# Reading a minibinder's interface with coenzyme F420:L-glutamate ligase

An aspartate sits on a loop of archaeal coenzyme F420:L-glutamate ligase, a negative charge just along the chain from an arginine and a lysine. What should a 63-residue minibinder offer such a mixed surface?

Target sequence: MNFEEVVKKRASVRKYSDKLPDIKNLIKCIEIANLAPSPGNIALIKYIIIEDQEKIDEIAEACQQDFIRGSQILIVVCSEQKNAETAYESRGKKYTKQHAGAVIEHLLLEITNLGMASCWVGAYSDMILKRILEIPEDIDIEAILPIGYQSRLDKTMQRKKPVLENRIFFGTWKNKYRKPYTKISD

Starting binder: GRSDFPPAFLERLYRQLRYQQGYSAEQAREALQKLDEAGGWDKFDPDDPDSDDVLEAILKLAQ

Computed backbone of the complex, before any changes:
Amino acid sequence: MNFEEVVKKRASVRKYSDKLPDIKNLIKCIEIANLAPSPGNIALIKYIIIEDQEKIDEIAEACQQDFIRGSQILIVVCSEQKNAETAYESRGKKYTKQHAGAVIEHLLLEITNLGMASCWVGAYSDMILKRILEIPEDIDIEAILPIGYQSRLDKTMQRKKPVLENRIFFGTWKNKYRKPYTKISD
Amino acid sequence: GRSDFPPAFLERLYRQLRYQQGYSAEQAREALQKLDEAGGWDKFDPDDPDSDDVLEAILKLAQ
């Protein structure tokens, strides 16, 4: 599968078959995700792999999303800020979140490339999850990722093409992209 | 029959019905029972089961 095919295939899949992902493949996905750009080692992204169904059920409750109970593996993505205040002061939190987003997207793409499927769950009770998983207060939870193989009964559709004319500017915010292409500078 | 299948497989199938297909606990148990009463388990291999195959049969029977 080439890169564009992987990007197009990646979807927020919420219905999984009974096929169990191989943990070796998930560790490989994490290795690939760690190639995402990192501003000066200011943040460490850490991962908790959850295989225990009772723990999955507790996490699903904290997310208020029952489909998670139908998965067999979760990855909990966390961030630890080291030296962020020293190196970047107030920007350290921003850079950590941007790095985490890049890591998570790399992770989702490699999961897809290997024939698996996932969903980026971003809504949950931080307090409850940290209690369940014994995560220190100074560690942030960035995402919950249920992992599986897409069920043949899942009807998740490919996304619509975006309308780009309102999203691209040439030179300044006042020069919008149009078709046919117009000269940017005067 | 149903009893030939591994308990772990049946539990995963139950969870797919409950949490991916929107069935209540009673509806999920009923759906599994109706498949059994129709003899629908006999066409699946209990030594190498596929839950999507069984789910497809359950959904077809409900129509």

All structures and binding outcomes here are computed, and none has been tested experimentally.

At the start, binder helix 1 reaches target K15 and Y16 and a helical patch including D57, D66 and R69. Binder helix 3 and the preceding loop meet target D18 and S151 to L153. Each round mutates the current lead, our best design so far. Residues belong to the binder unless assigned to the target.

## Round 1: Q20E, P49R, S51R

What is the expected binding outcome of Q20E, P49R and S51R?

Prediction: Probably much diminished binding.

Q20 originally hydrogen-bonds to target K15 and Y16, and S51 to the backbone of target D18. With three new charges, the variant has no reliable placement, and we cannot single out a cause.

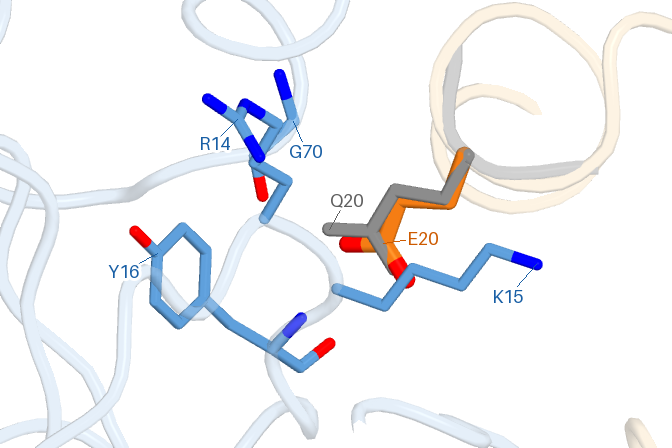
Q20E overlaid on the earlier pose, with the old side chain gray, the new one orange and target R14, K15, Y16 and G70 blue. Only one of the repeated predictions is pictured each time, with dashes for its possible hydrogen bonds; the text follows the consensus of the predictions, so the two can differ.

## Round 2: F9E, S51V, D52A

Is the F9E, S51V, D52A variant predicted to bind more poorly than the current lead?

Prediction: Yes, far more poorly.

D52 hydrogen-bonds to target S151 and the backbone of target R152, which alanine's methyl group cannot do. That may contribute, though no dependable pose emerges to show it.

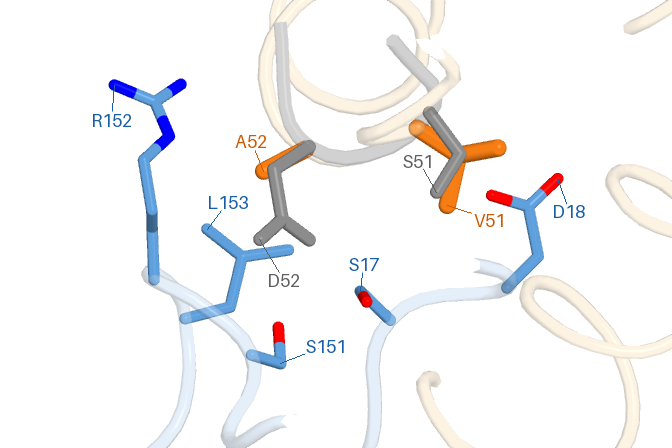
D52A and S51V near target D18, S151 and R152.

## Round 3: Q16K, P49L, L55F

Would ordering Q16K, P49L and L55F be expected to give us a better binder?

Prediction: No, a worse one.

Lysine loses the hydrogen bond from Q16 to the backbone of target Y16, while F55 still rests against target L153. New salt bridges elsewhere, including R12 to target D18, apparently fail to compensate.

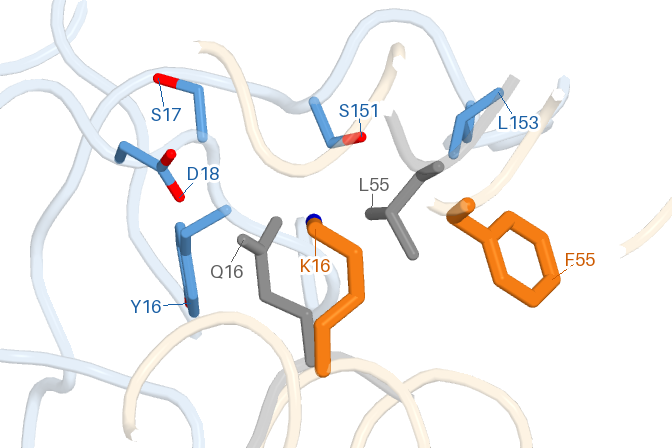
Q16K and L55F near target Y16, S151 and L153.

## Round 4: Y19R, Q27E, L55I

What should we expect from Y19R, Q27E and L55I?

Prediction: Probably much weaker binding.

The Y19 ring lies against target D66 and R69, and L55 against target L153, while Q27 has no lasting contact. Disturbing the two packing residues is a plausible cause, but the variant's pose is uncertain.

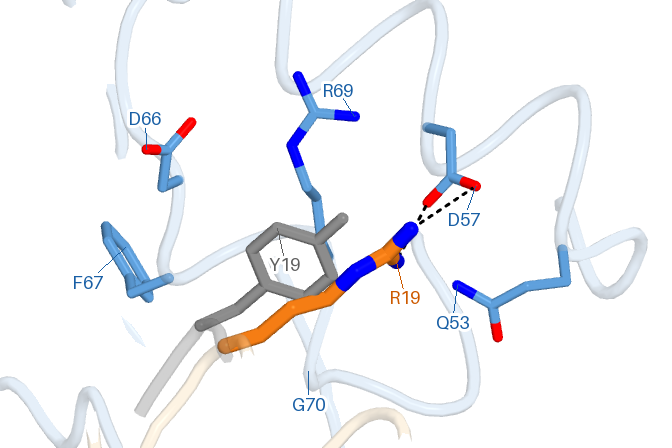
Y19R beside target D66, F67 and R69.

## Round 5: L55F

Is L55F alone predicted to make a poorer binder than the current lead?

Prediction: Yes, a poorer binder.

Both side chains touch target L153, and E56 even gains a salt bridge to target R152, so the contacts do not explain the decline. Perhaps the rigid ring fits less comfortably.

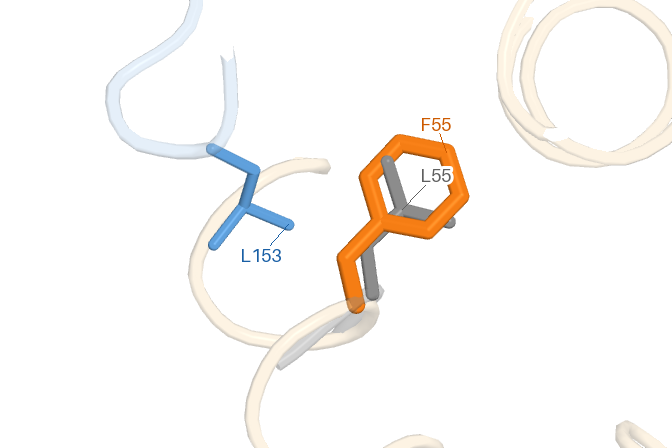
L55F beside target L153.

## Round 6: D50T, D52Q, L59K

Should we expect a better binder from ordering D50T, D52Q and L59K?

Prediction: No, a far worse one.

Two acids near target R152 disappear, including its salt-bridge partner D50, and a positive charge arrives near target L153. No convincing complex forms in the model, possibly because this loop prefers acidic partners.

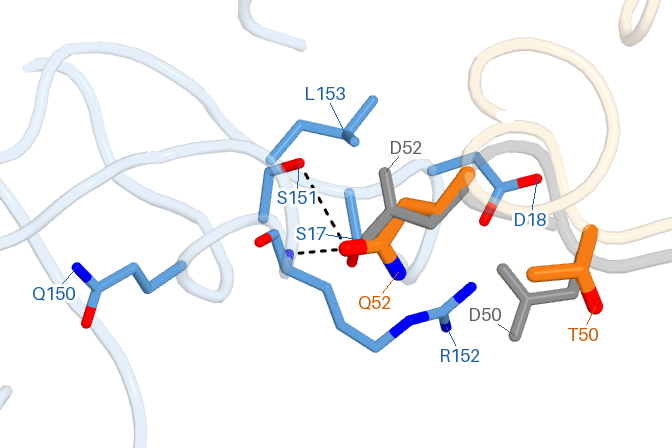
D52Q and D50T near target D18, S151 and R152.

## Round 7: S51G

What is the expected effect of S51G?

Prediction: Probably unchanged binding.

Glycine gives up packing against target D18 but hydrogen-bonds to it through its own backbone, and D52 gains a salt bridge to target R152. The serine side chain seems dispensable. We keep the starting design.

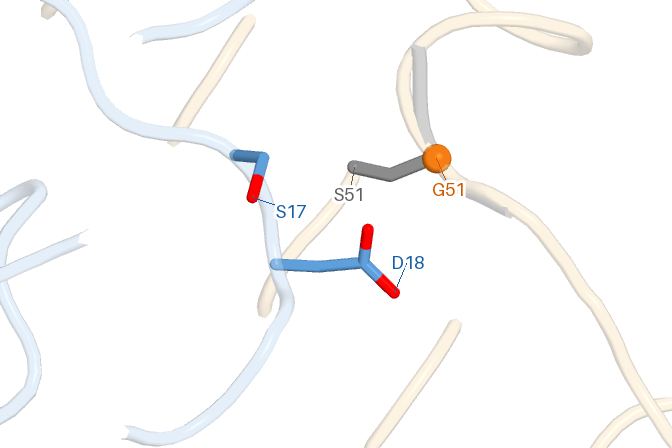
S51G beside target S17 and D18.

## Round 8: Q16R, Q20Y, S51T

Is the Q16R, Q20Y, S51T variant modeled as a poorer binder than the current lead?

Prediction: No, a better binder.

R16 adds a salt bridge to target D18 and a hydrogen bond to the backbone of target G70. The broad Y20 ring reaches target F67 and G70, while T51 hydrogen-bonds to target D18. Any of these may help, and all three mutations carry forward.

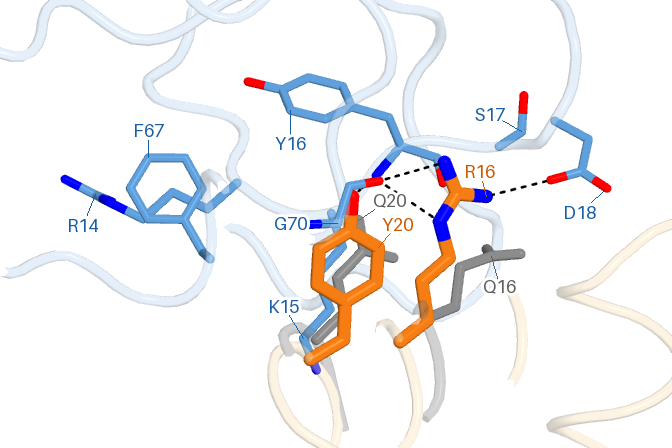
Q20Y and Q16R among target K15, Y16, D18, F67 and G70.

## Round 9: R12I, Y19L, Y20H

Would ordering R12I, Y19L and Y20H improve our predicted binding?

Prediction: No, it would be far worse.

Isoleucine cannot replace the salt bridge from R12 to target D18, and both tyrosines facing the target's helical patch shrink. Without a trustworthy pose, we cannot see which loss matters.

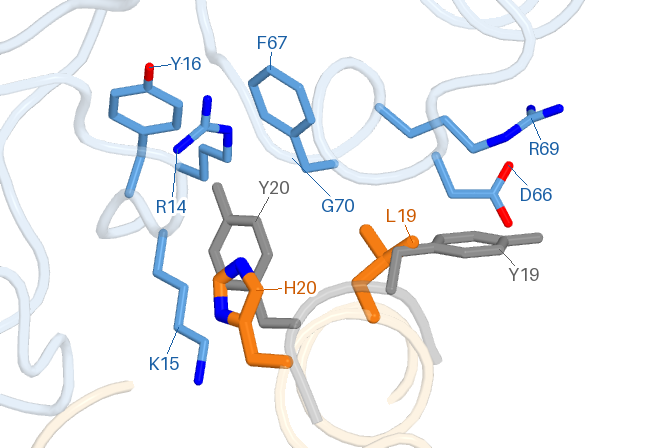
Y20H and Y19L near target K15, D66, F67 and R69.

## Round 10: T51V

How is binding expected to respond to T51V?

Prediction: It probably stays about the same.

Valine has threonine's branched shape without the hydroxyl. It still packs against target D18 but loses the hydrogen bond, suggesting that bond adds little. T51 stays.

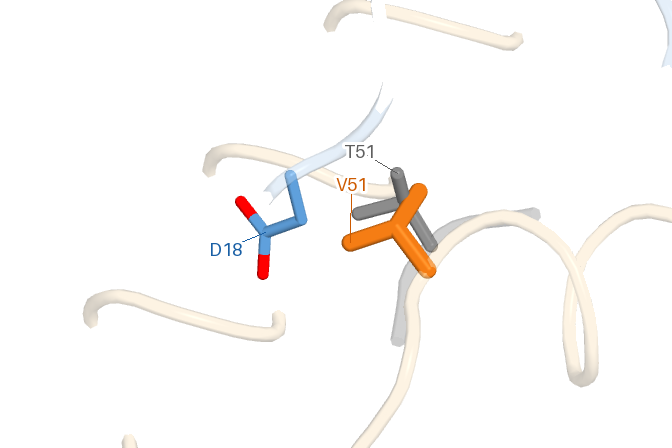
T51V beside target D18.

## Round 11: Q27E, R29E, P49V

Do Q27E, R29E and P49V give a poorer predicted binder than the current lead?

Prediction: No, an equivalent one.

Positions 27 and 29 on helix 2 make no sustained contact, and position 49 only grazes target D18. D50 trades its bridge to target R152 for contacts with target S17 and D18. None of these mutations is kept.

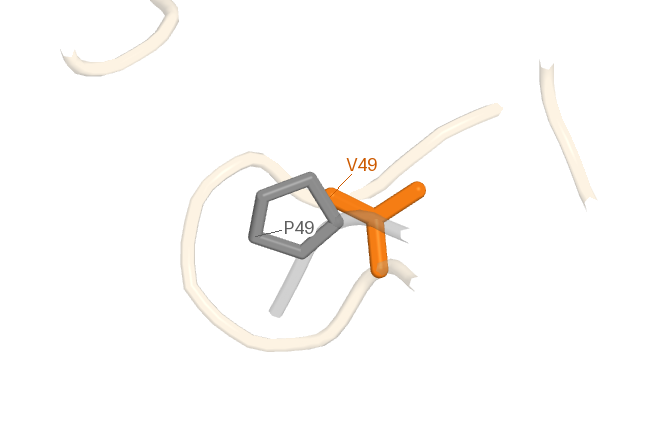
P49V, with no target residue near enough to draw.

## Round 12: T51L, D52Y, E56Y

Would an order for T51L, D52Y and E56Y be expected to deliver a better binder?

Prediction: No, a much worse one.

D52 hydrogen-bonds to target S151, and E56 pairs with target R152. Tyrosines remove both charges and add bulk, which may explain why the variant cannot be placed reliably.

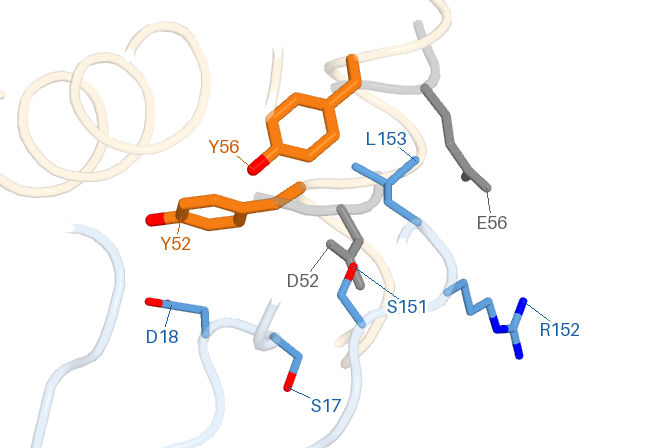
D52Y and E56Y near target S151, R152 and L153.

## Round 13: Q21L, R29E, K60E

What binding outcome do we expect for Q21L, R29E and K60E?

Prediction: Probably improved binding.

Q21 only brushes target K15 and L153, and none of the replacements holds a steady contact, so the interface offers no clear explanation. Helix stability or overall charge might matter. All three join the current lead.

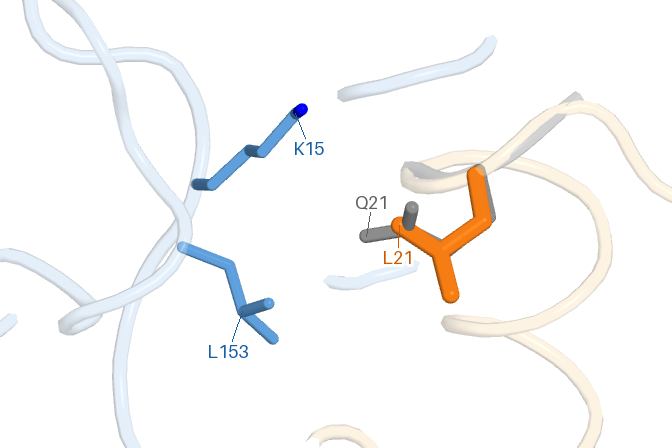
Q21L near target K15 and L153.

## Round 14: R12Q, R15K, P49N

Is the R12Q, R15K, P49N variant computed to bind more poorly than the current lead?

Prediction: Yes, far more poorly.

The new lysine keeps the salt bridge to target D57. However, Q12 cannot form one with target D18, which also loses its bridge to R16 and its hydrogen bond to T51. Those losses may drive the decline.

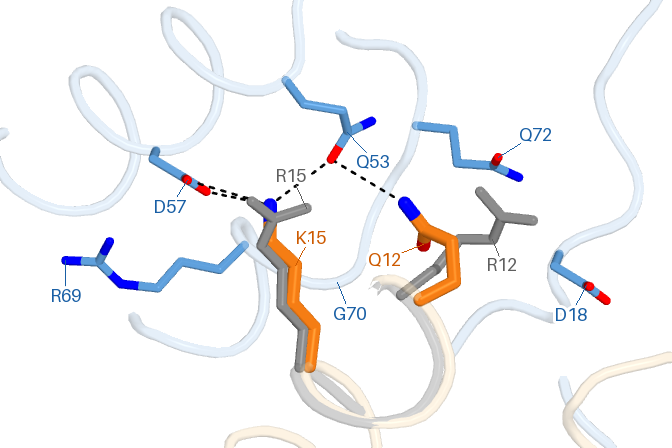
R15K and R12Q near target D18, Q53, D57 and Q72.

## Round 15: Y19R, Y20Q, E26K

If we order Y19R, Y20Q and E26K, can we expect a better binder?

Prediction: No, a far worse one.

R19 gains a salt bridge to target D66 but sits near the like charge of target R69. Q20 loses the ring's packing against target F67 and G70, and K26 stays off the interface. Repulsion is plausible, though not isolated here.

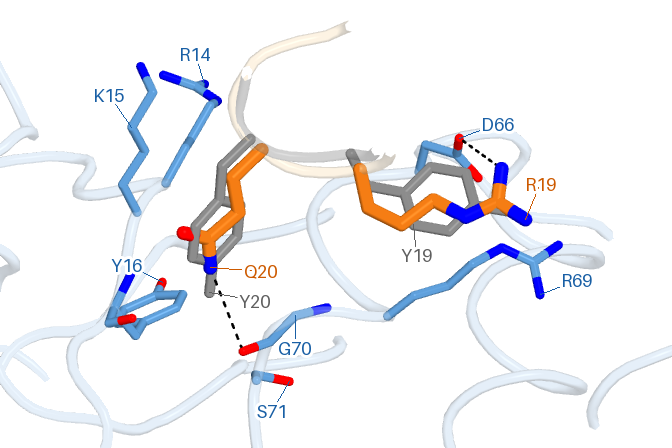
Y20Q and Y19R near target K15, D66, R69 and G70.

## Round 16: F9N, R16H, E56K

What is the expected result of F9N, R16H and E56K?

Prediction: Probably greatly diminished binding.

F9 and R16 both contact target D18, and histidine is shorter than arginine and mostly neutral. K56 would also face target R152 with a like charge. The pose is unresolved, so these explanations remain tentative.

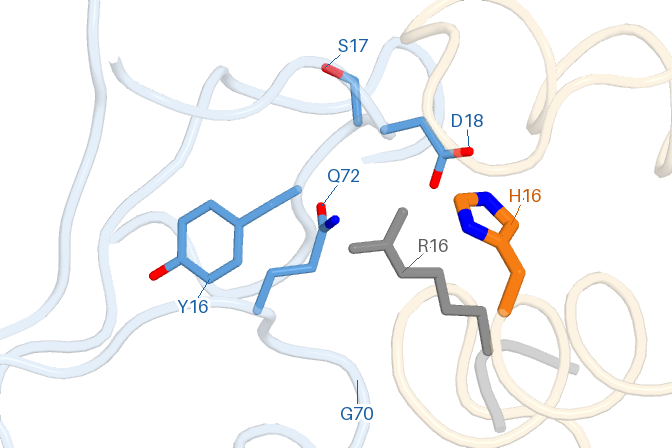
R16H overlaid on the earlier pose, near target Y16, S17, D18 and G70.

## Round 17: Y20N

Is Y20N predicted to be a poorer binder than the current lead?

Prediction: No, a better binder.

Asparagine retains only the packing against target K15. R16 releases target Y16, D18 and G70, while R12 gains hydrogen bonds to the backbone of target Y16 and S17. The smaller residue may let helix 1 settle differently. We keep Y20N.

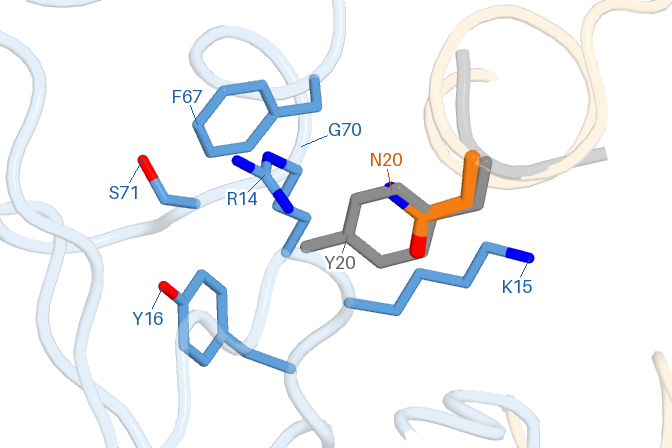
Y20N near target K15, Y16, F67 and G70.

## Round 18: R15Y

Would ordering R15Y give us a better predicted binder than we have now?

Prediction: No, a worse one.

Tyrosine lies against target Q53, D57 and R69 and hydrogen-bonds to that aspartate. It loses arginine's salt bridge and its bond to the backbone of target R69, so positive charge seems more useful here than extra packing. R15 stays.

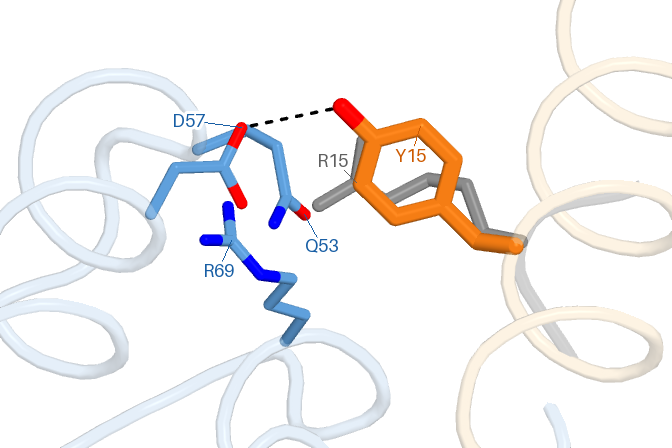
R15Y among target Q53, D57 and R69.

## What does this target want from a binder?

The overall best design comes from round 17 and is predicted to bind far better than the start, with a confidently modeled interface. It carries Q16R, Q20N, Q21L, R29E, S51T and K60E.

Final binder: GRSDFPPAFLERLYRRLRYNLGYSAEQAEEALQKLDEAGGWDKFDPDDPDTDDVLEAILELAQ

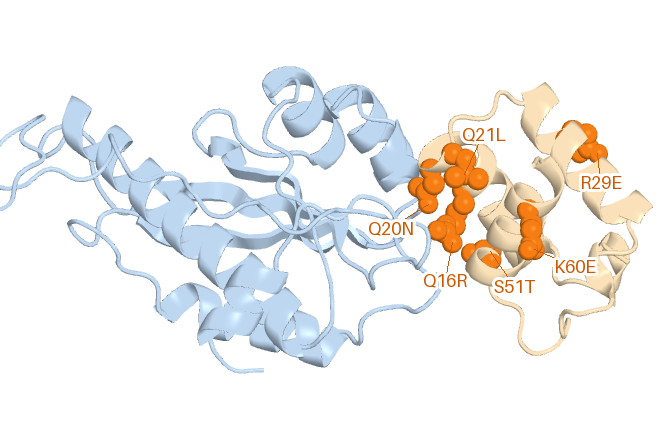
The final complex, with the target pale blue, the binder pale orange and side chains that differ from the start as orange spheres.

On helix 1, the predictions favor arginines: R12 for target D18 and the nearby backbone, R15 for target D57, and R16, which finally hydrogen-bonds to target S151. They favor tyrosine at 19 across target D66 and R69, but the smaller asparagine over tyrosine at 20, despite its fewer contacts.

Around helix 3, they favor acids at 50, 52, 53 and 56 facing target R152, with leucine at 55 against target L153. Position 51 tolerates small side chains with or without a hydroxyl.

The clearest things to avoid are aromatic replacements at 15 and 55, each tested alone. Combined mutations also argue, less directly, against removing R12, putting arginine at 19, or stripping away the acids that surround target R152.